The starting design is an 82-residue helical minibinder that lays its first two helices against strands and loops of elongation factor 1-beta from Candidatus Bathyarchaeota. All structures and binding outcomes here are computed, with no experimental measurements behind them.

Target: MPQIRQTIQMPQMRVPRTIKGGNYMGAILVVYKVFPEDIVQDFEPLKEKVKAILPQSSSVEGWGTEDVAFGLKALLVQVRFPEDKMGIVEEFETSLAKIPGVSQAEAFNIRRTSRD

Starting binder: DDLEERFRRAYRIMARRYERAAERVRQGEDKAEIRERKDRLYEKVRERIRAEIRKDNPELVREMIAGFEELREDFLDFLARQ

The binder's A10, R48, I49, E52 and M64 gather around F70 in a target loop, while its I13 rests on the target's hydrophobic F35, V68 and L72. At a second, acidic loop, binder R24 and R37 form salt bridges with target E37, and binder L41 lies against target D38 and I39. This design is the first baseline, and each trial is compared with the best design so far.

Trial 1, R9M, leaves predicted stability about the same. Methionine leans on target V68 from helix 1 just as arginine does, although the pose shifts. This contact apparently needs no positive charge.

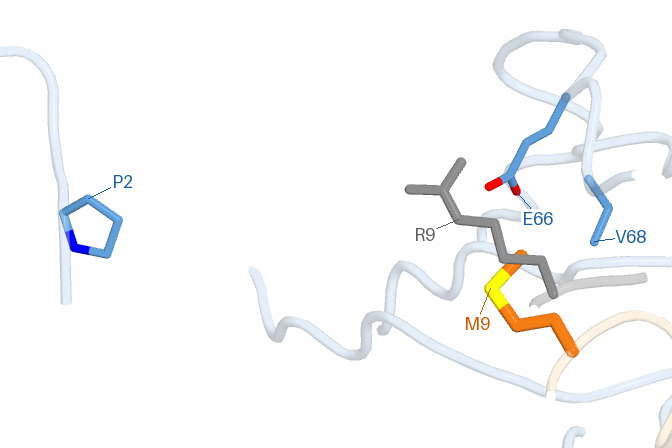
R9M near target E66 and V68, with the old side chain gray, the new one orange and target residues blue. Throughout, dashed lines are the polar contacts of just the one model drawn; the description keeps to bonds found in a majority of the models.

Trial 2, A10Y/I13T/L41I, is predicted to destabilize the complex. The original residues meet target F70, the hydrophobic patch and the acidic loop, respectively. The variant cannot be placed reliably, so crowding by tyrosine and poorer packing by threonine are only possibilities.

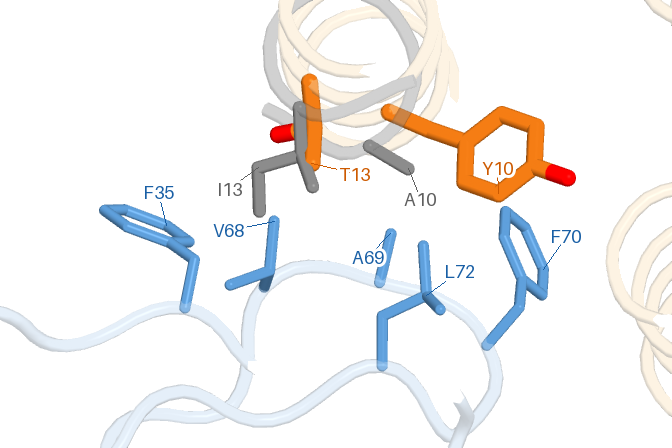
A10Y and I13T with target F35, V68, F70 and L72.

In trial 3, R16M is computed to be roughly neutral. This helix 1 position keeps touching target Q104 and trades a salt bridge with target E106 for packing against target F35. The two may be worth about the same.

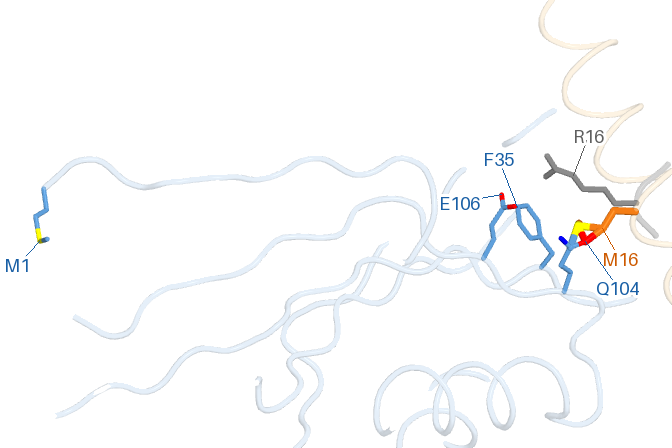
R16M beside target F35, Q104 and E106.

L3M/F7I/A10I, trial 4, is computed to be unfavorable. In helix 1 of the baseline, L3 and F7 graze target F70 while A10 sits against it. Isoleucine may fit poorly in alanine's place, but no dependable pose shows this.

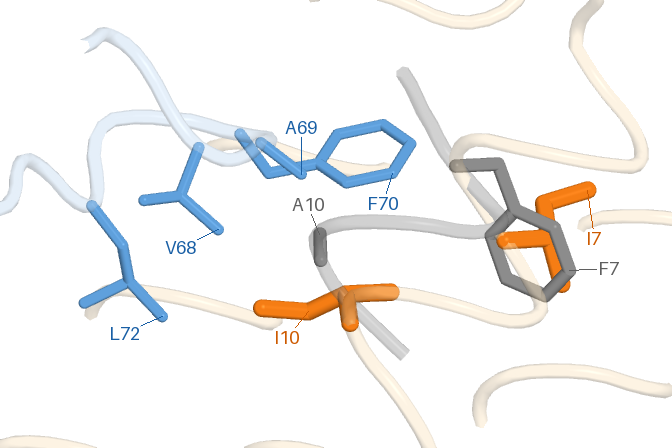
A10I and F7I near target A69, F70 and L72.

Trial 5, E5R/K38F, makes little predicted difference. Neither new side chain holds a contact, where binder K38 had brushed target E37. Contacts appear elsewhere, including a salt bridge from binder R9 to target E66, without a net benefit.

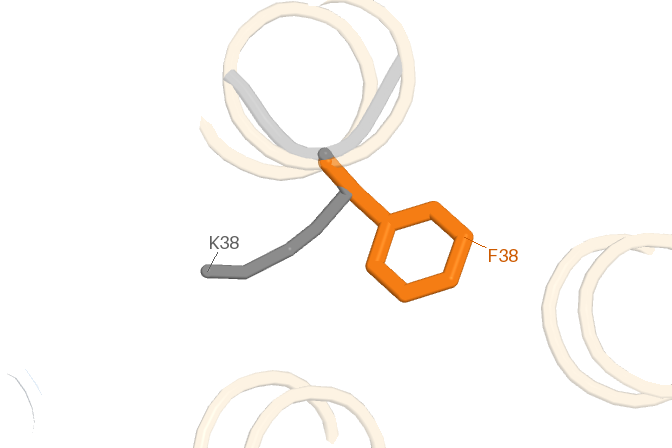
K38F, with the old binder laid onto the new pose and no target residue close enough to draw.

Predicted stability also holds level in trial 6, A10N/R17N. Binder N10 fits against target A69 as well as F70, so alanine is not the only option there. The hydrogen bond from binder position 17 moves from the backbone of target P36 to that of E37, and binder V45 loses target L72.

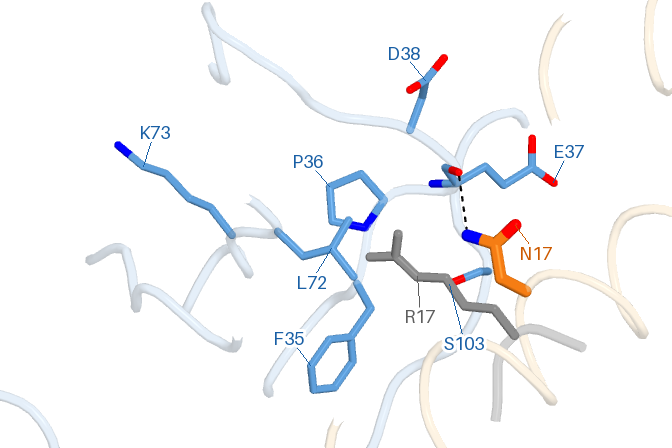
R17N beside target P36, E37 and D38.

Trial 7, R12H/R16Q/R20A, is computed to be about neutral. Binder position 12 has no lasting contact before or after, and position 20 only skims the surface. Binder Q16 gives up the salt bridge to target E106, again suggesting that this pairing is dispensable.

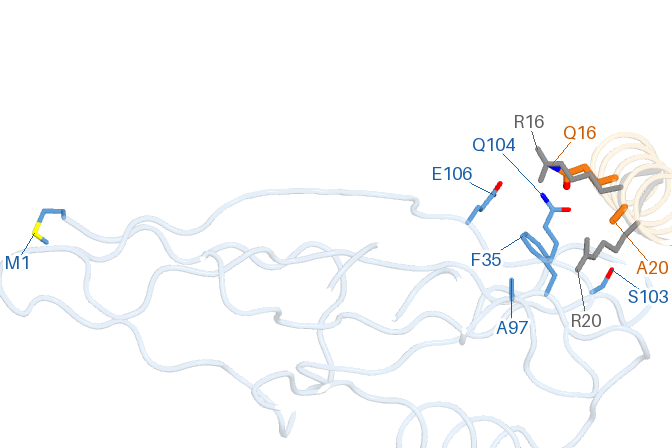
R16Q and R20A near target A97, S103, Q104 and E106.

Trial 8, L41R, is predicted to destabilize the complex greatly. Leucine on helix 2 nestles against target D38 and I39, whereas the arginine variant finds no convincing pose. A positive charge looks attractive beside an acidic loop, but leucine's shape and hydrophobic surface probably matter more.

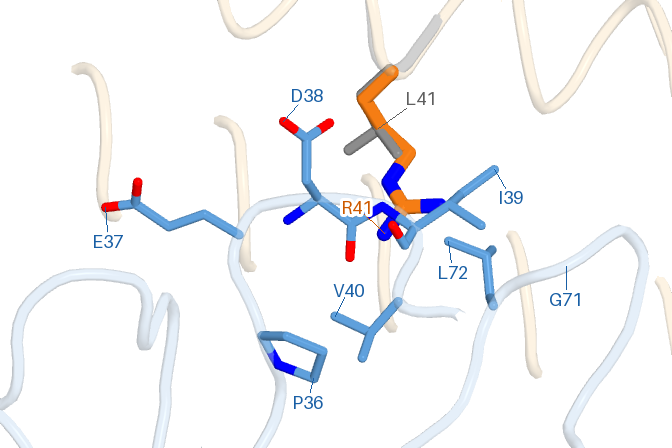
L41R laid onto the earlier pose, near target D38, I39 and L72.

In trial 9, L41R/I53Y is computed to be unfavorable. It replaces the same leucine along with a binder loop residue at the fringe of target F70. The penalty is smaller than for L41R alone, but the pose is too uncertain to show why.

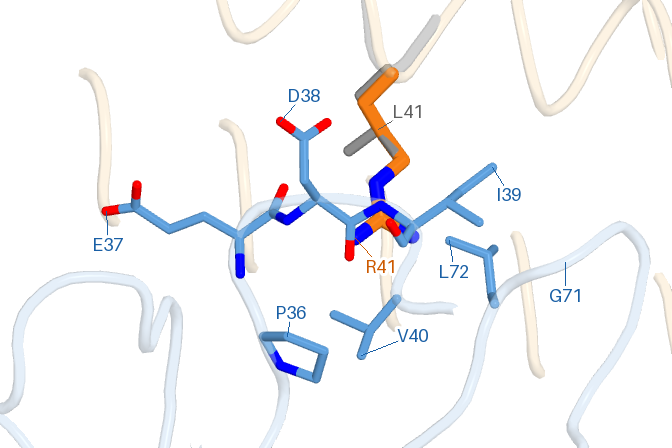
L41R from this variant, overlaid on the earlier pose beside target D38 and I39.

The prediction for trial 10, E5D/A10V/R48W, is a less stable complex. Binder E5 has no regular partner, while A10 and R48 both meet target F70. Branched valine or bulky tryptophan could disturb that fit, though their contacts are unresolved.

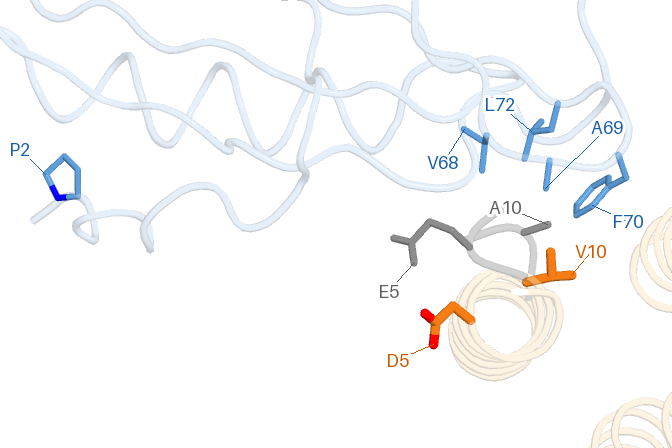
A10V and E5D with target V68, A69 and F70.

Trial 11, L41V/R48L/E52M, is computed to be unfavorable. It alters helix 2 where it meets target D38, I39 and F70, and leaves no trustworthy pose. With L41 also changed, the effect of making F70's neighbors more hydrophobic cannot be separated out.

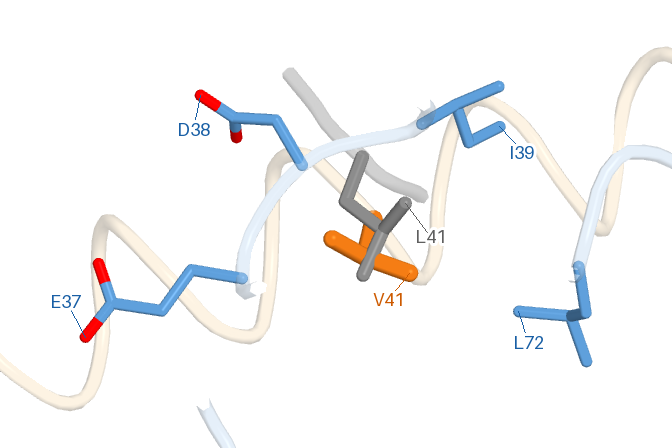
L41V near target D38, I39 and L72.

Trial 12, R20K, is predicted to stabilize the complex and becomes the baseline. Arginine on helix 1 only grazes target A97 and S103, but lysine lies against target E37 and forms a salt bridge with it. The charge is unchanged, so the slimmer side chain may simply fit better. Elsewhere, binder R6 reaches target F70, binder R37 pairs with target D38, and binder K38 hydrogen-bonds to the backbone of target E37.

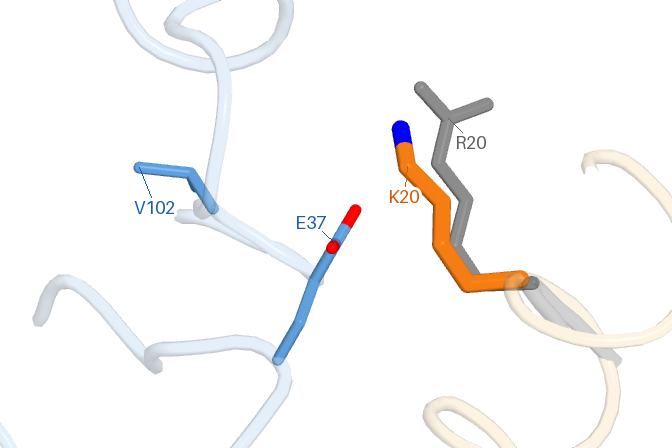
R20K near target E37 and V102, with the old binder laid onto the new pose.

R6S/R37E, trial 13, is computed to be strongly unfavorable. Serine loses most of arginine's contact with target F70, and glutamate exchanges the salt bridge to target D38 for a like charge near target E37. Binder K20 also stops packing against that residue. These losses come together, so neither substitution can be blamed alone.

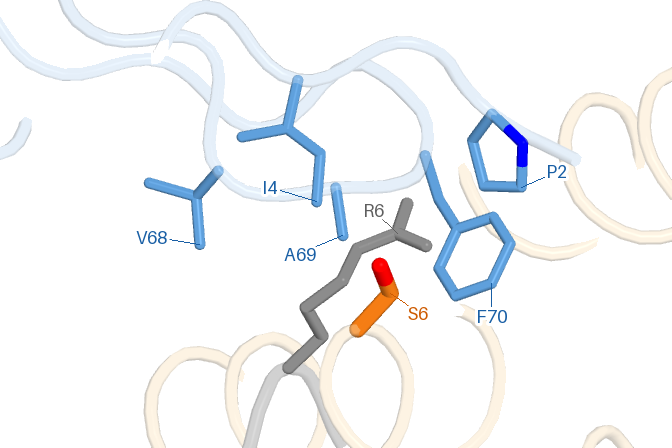
R6S beside target V68, A69 and F70.

Trial 14, I13Y/R37H/V45W, is predicted to destabilize the complex severely. Binder I13 and V45 cover the patch around target L72, and binder R37 pairs with target D38. Large aromatic rings may overfill the patch, although the variant has no reliable placement.

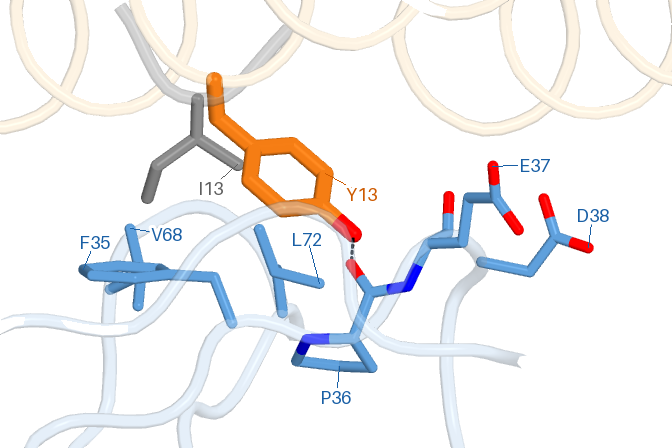
I13Y among target F35, V68 and L72.

In trial 15, R6K/R48L/E52A is computed to be highly unfavorable. All three original side chains touch target F70, and the new contacts cannot be established. Charged residues also offer hydrocarbon stems to an aromatic ring, and this combination may remove too much of that cover.

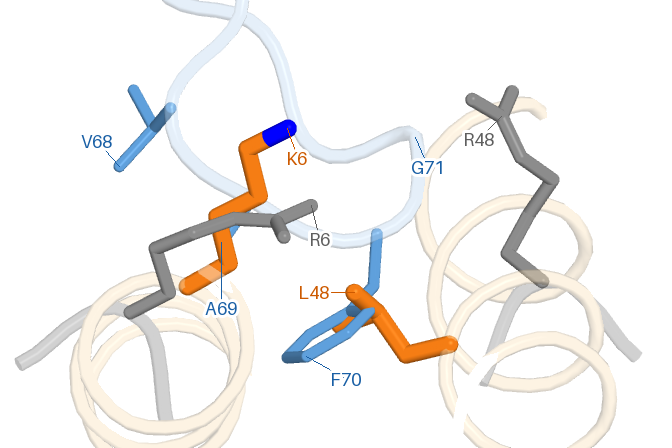
R48L and R6K laid onto the earlier pose, near target F70 and G71.

Trial 16, R17I/R48N, is predicted to stabilize the complex greatly, and both substitutions join K20 in the baseline. Isoleucine drops arginine's hydrogen bond to the backbone of target P36 but still rests on target E37. Asparagine keeps contact with target F70 and adds a hydrogen bond to its backbone.

The surroundings adjust too. Binder R9 pairs with target E66 while approaching the like-charged K33, binder L3 and R6 release target F70, and binder R37 leaves target D38. Compact packing at position 17, the new hydrogen bond or the wider rearrangement could each contribute.

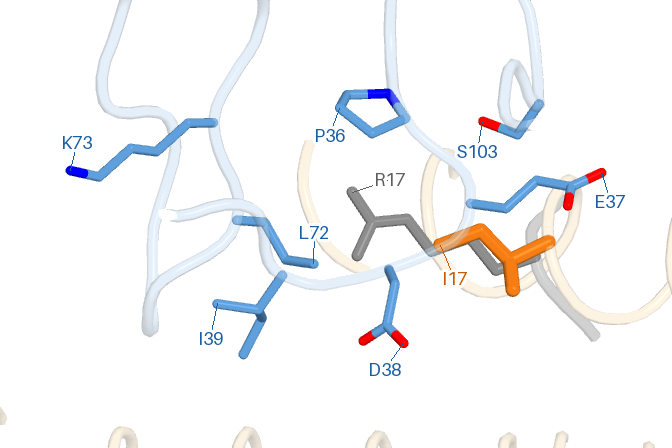
R17I near target P36, E37 and S103.

Trial 17, R16M/K44R, brings no clear computed change and is not kept. Methionine again adds target F35 to its contact with Q104, and arginine on helix 2 stays on target I39 while forming a salt bridge with D38. Extra contacts need not improve predicted binding.

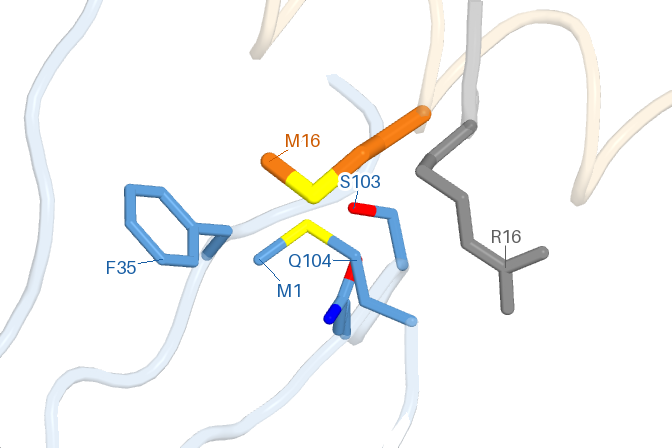
R16M beside target F35, S103 and Q104.

Trial 18, Y11R/R37E/N48R, is computed to be favorable and becomes the baseline. Binder position 11 makes no lasting contact either way, and the previously unengaged position 37 now puts a negative charge near the target's own E37. Restored binder R48 touches target F70 without asparagine's hydrogen bond, while binder K20 gains packing against target S103. These contacts do not readily explain the gain, but the result suggests that N48 is not essential and that the effect of R37E depends on its setting.

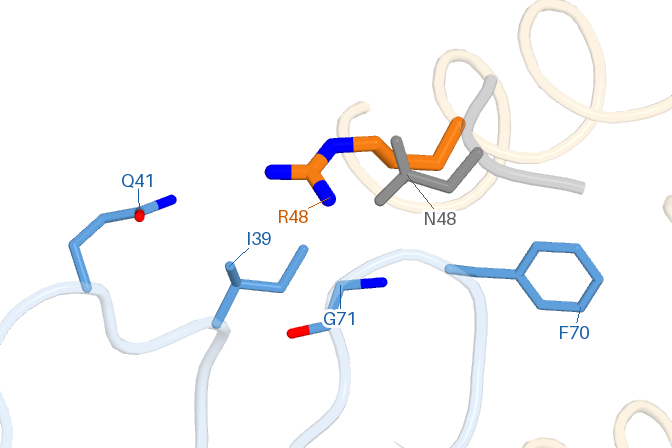
N48R with target I39, Q41, F70 and G71.

Trial 19, R6D/K20H/V45E, is predicted to destabilize the complex sharply. In the baseline, binder R6 and V45 make only glancing contact, but K20 lies along target E37 and S103 and hydrogen-bonds to the backbones of target A97 and V102. Histidine may lack that reach, and the added acids may suit the surface poorly, though no credible pose confirms either idea.

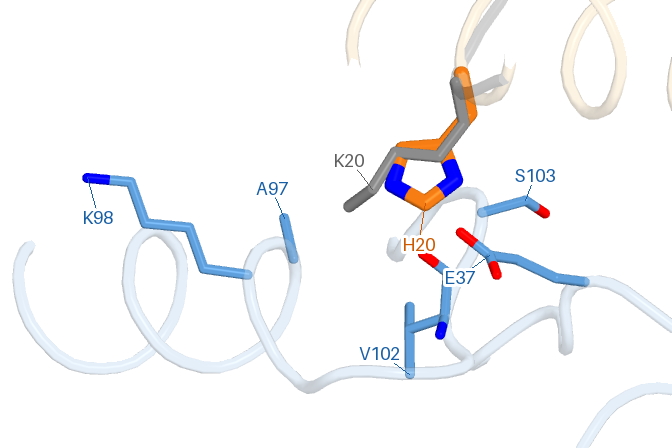
K20H laid onto the earlier pose, near target E37, A97, V102 and S103.

The best design overall comes from trial 18. It carries Y11R/R17I/R20K/R37E relative to the start and is predicted to form a much more stable complex, with a confidently modelled interface.

Final binder: DDLEERFRRARRIMARIYEKAAERVRQGEDKAEIREEKDRLYEKVRERIRAEIRKDNPELVREMIAGFEELREDFLDFLARQ

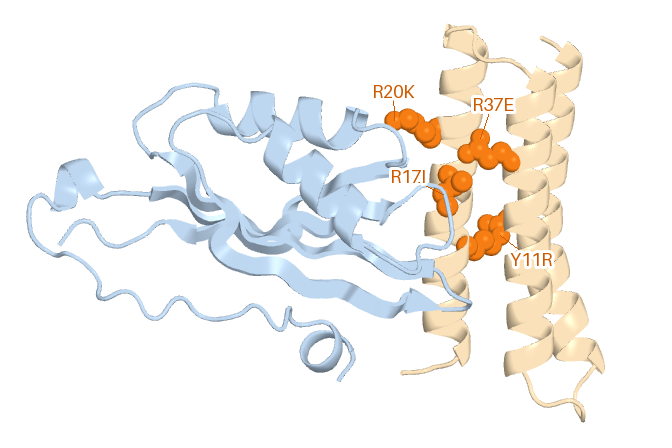
The final complex, with the target pale blue, the binder pale orange and side chains that differ from the start as orange spheres.

The predictions favor a binder that surrounds target F70 and covers the neighboring patch of F35, V68 and L72. Binder A10, R48, I49, E52 and F68 enclose the ring, and I13 and M14 supply medium-sized hydrophobic side chains to the patch. Binder position 10 appears to suit a small residue: asparagine is tolerated in one combination, while tyrosine, isoleucine and valine occur only in unfavorable ones.

At the target's acidic loop, the predictions favor leucine at binder position 41 and lysine at 20, each supported by a single substitution. Isoleucine at 17 belongs to the best combinations, and binder R24 and K44 provide salt bridges to target E37 and D38. Binder positions 9 and 16 are more forgiving, as both accept methionine.

The clearest thing to avoid is arginine at binder position 41. Combinations that put large aromatics at 13 and 45, replace R48 and E52 together, or swap out K20 while adding acids also fare poorly in the predictions. On this target, the fit of a side chain appears to be a better guide than its charge alone.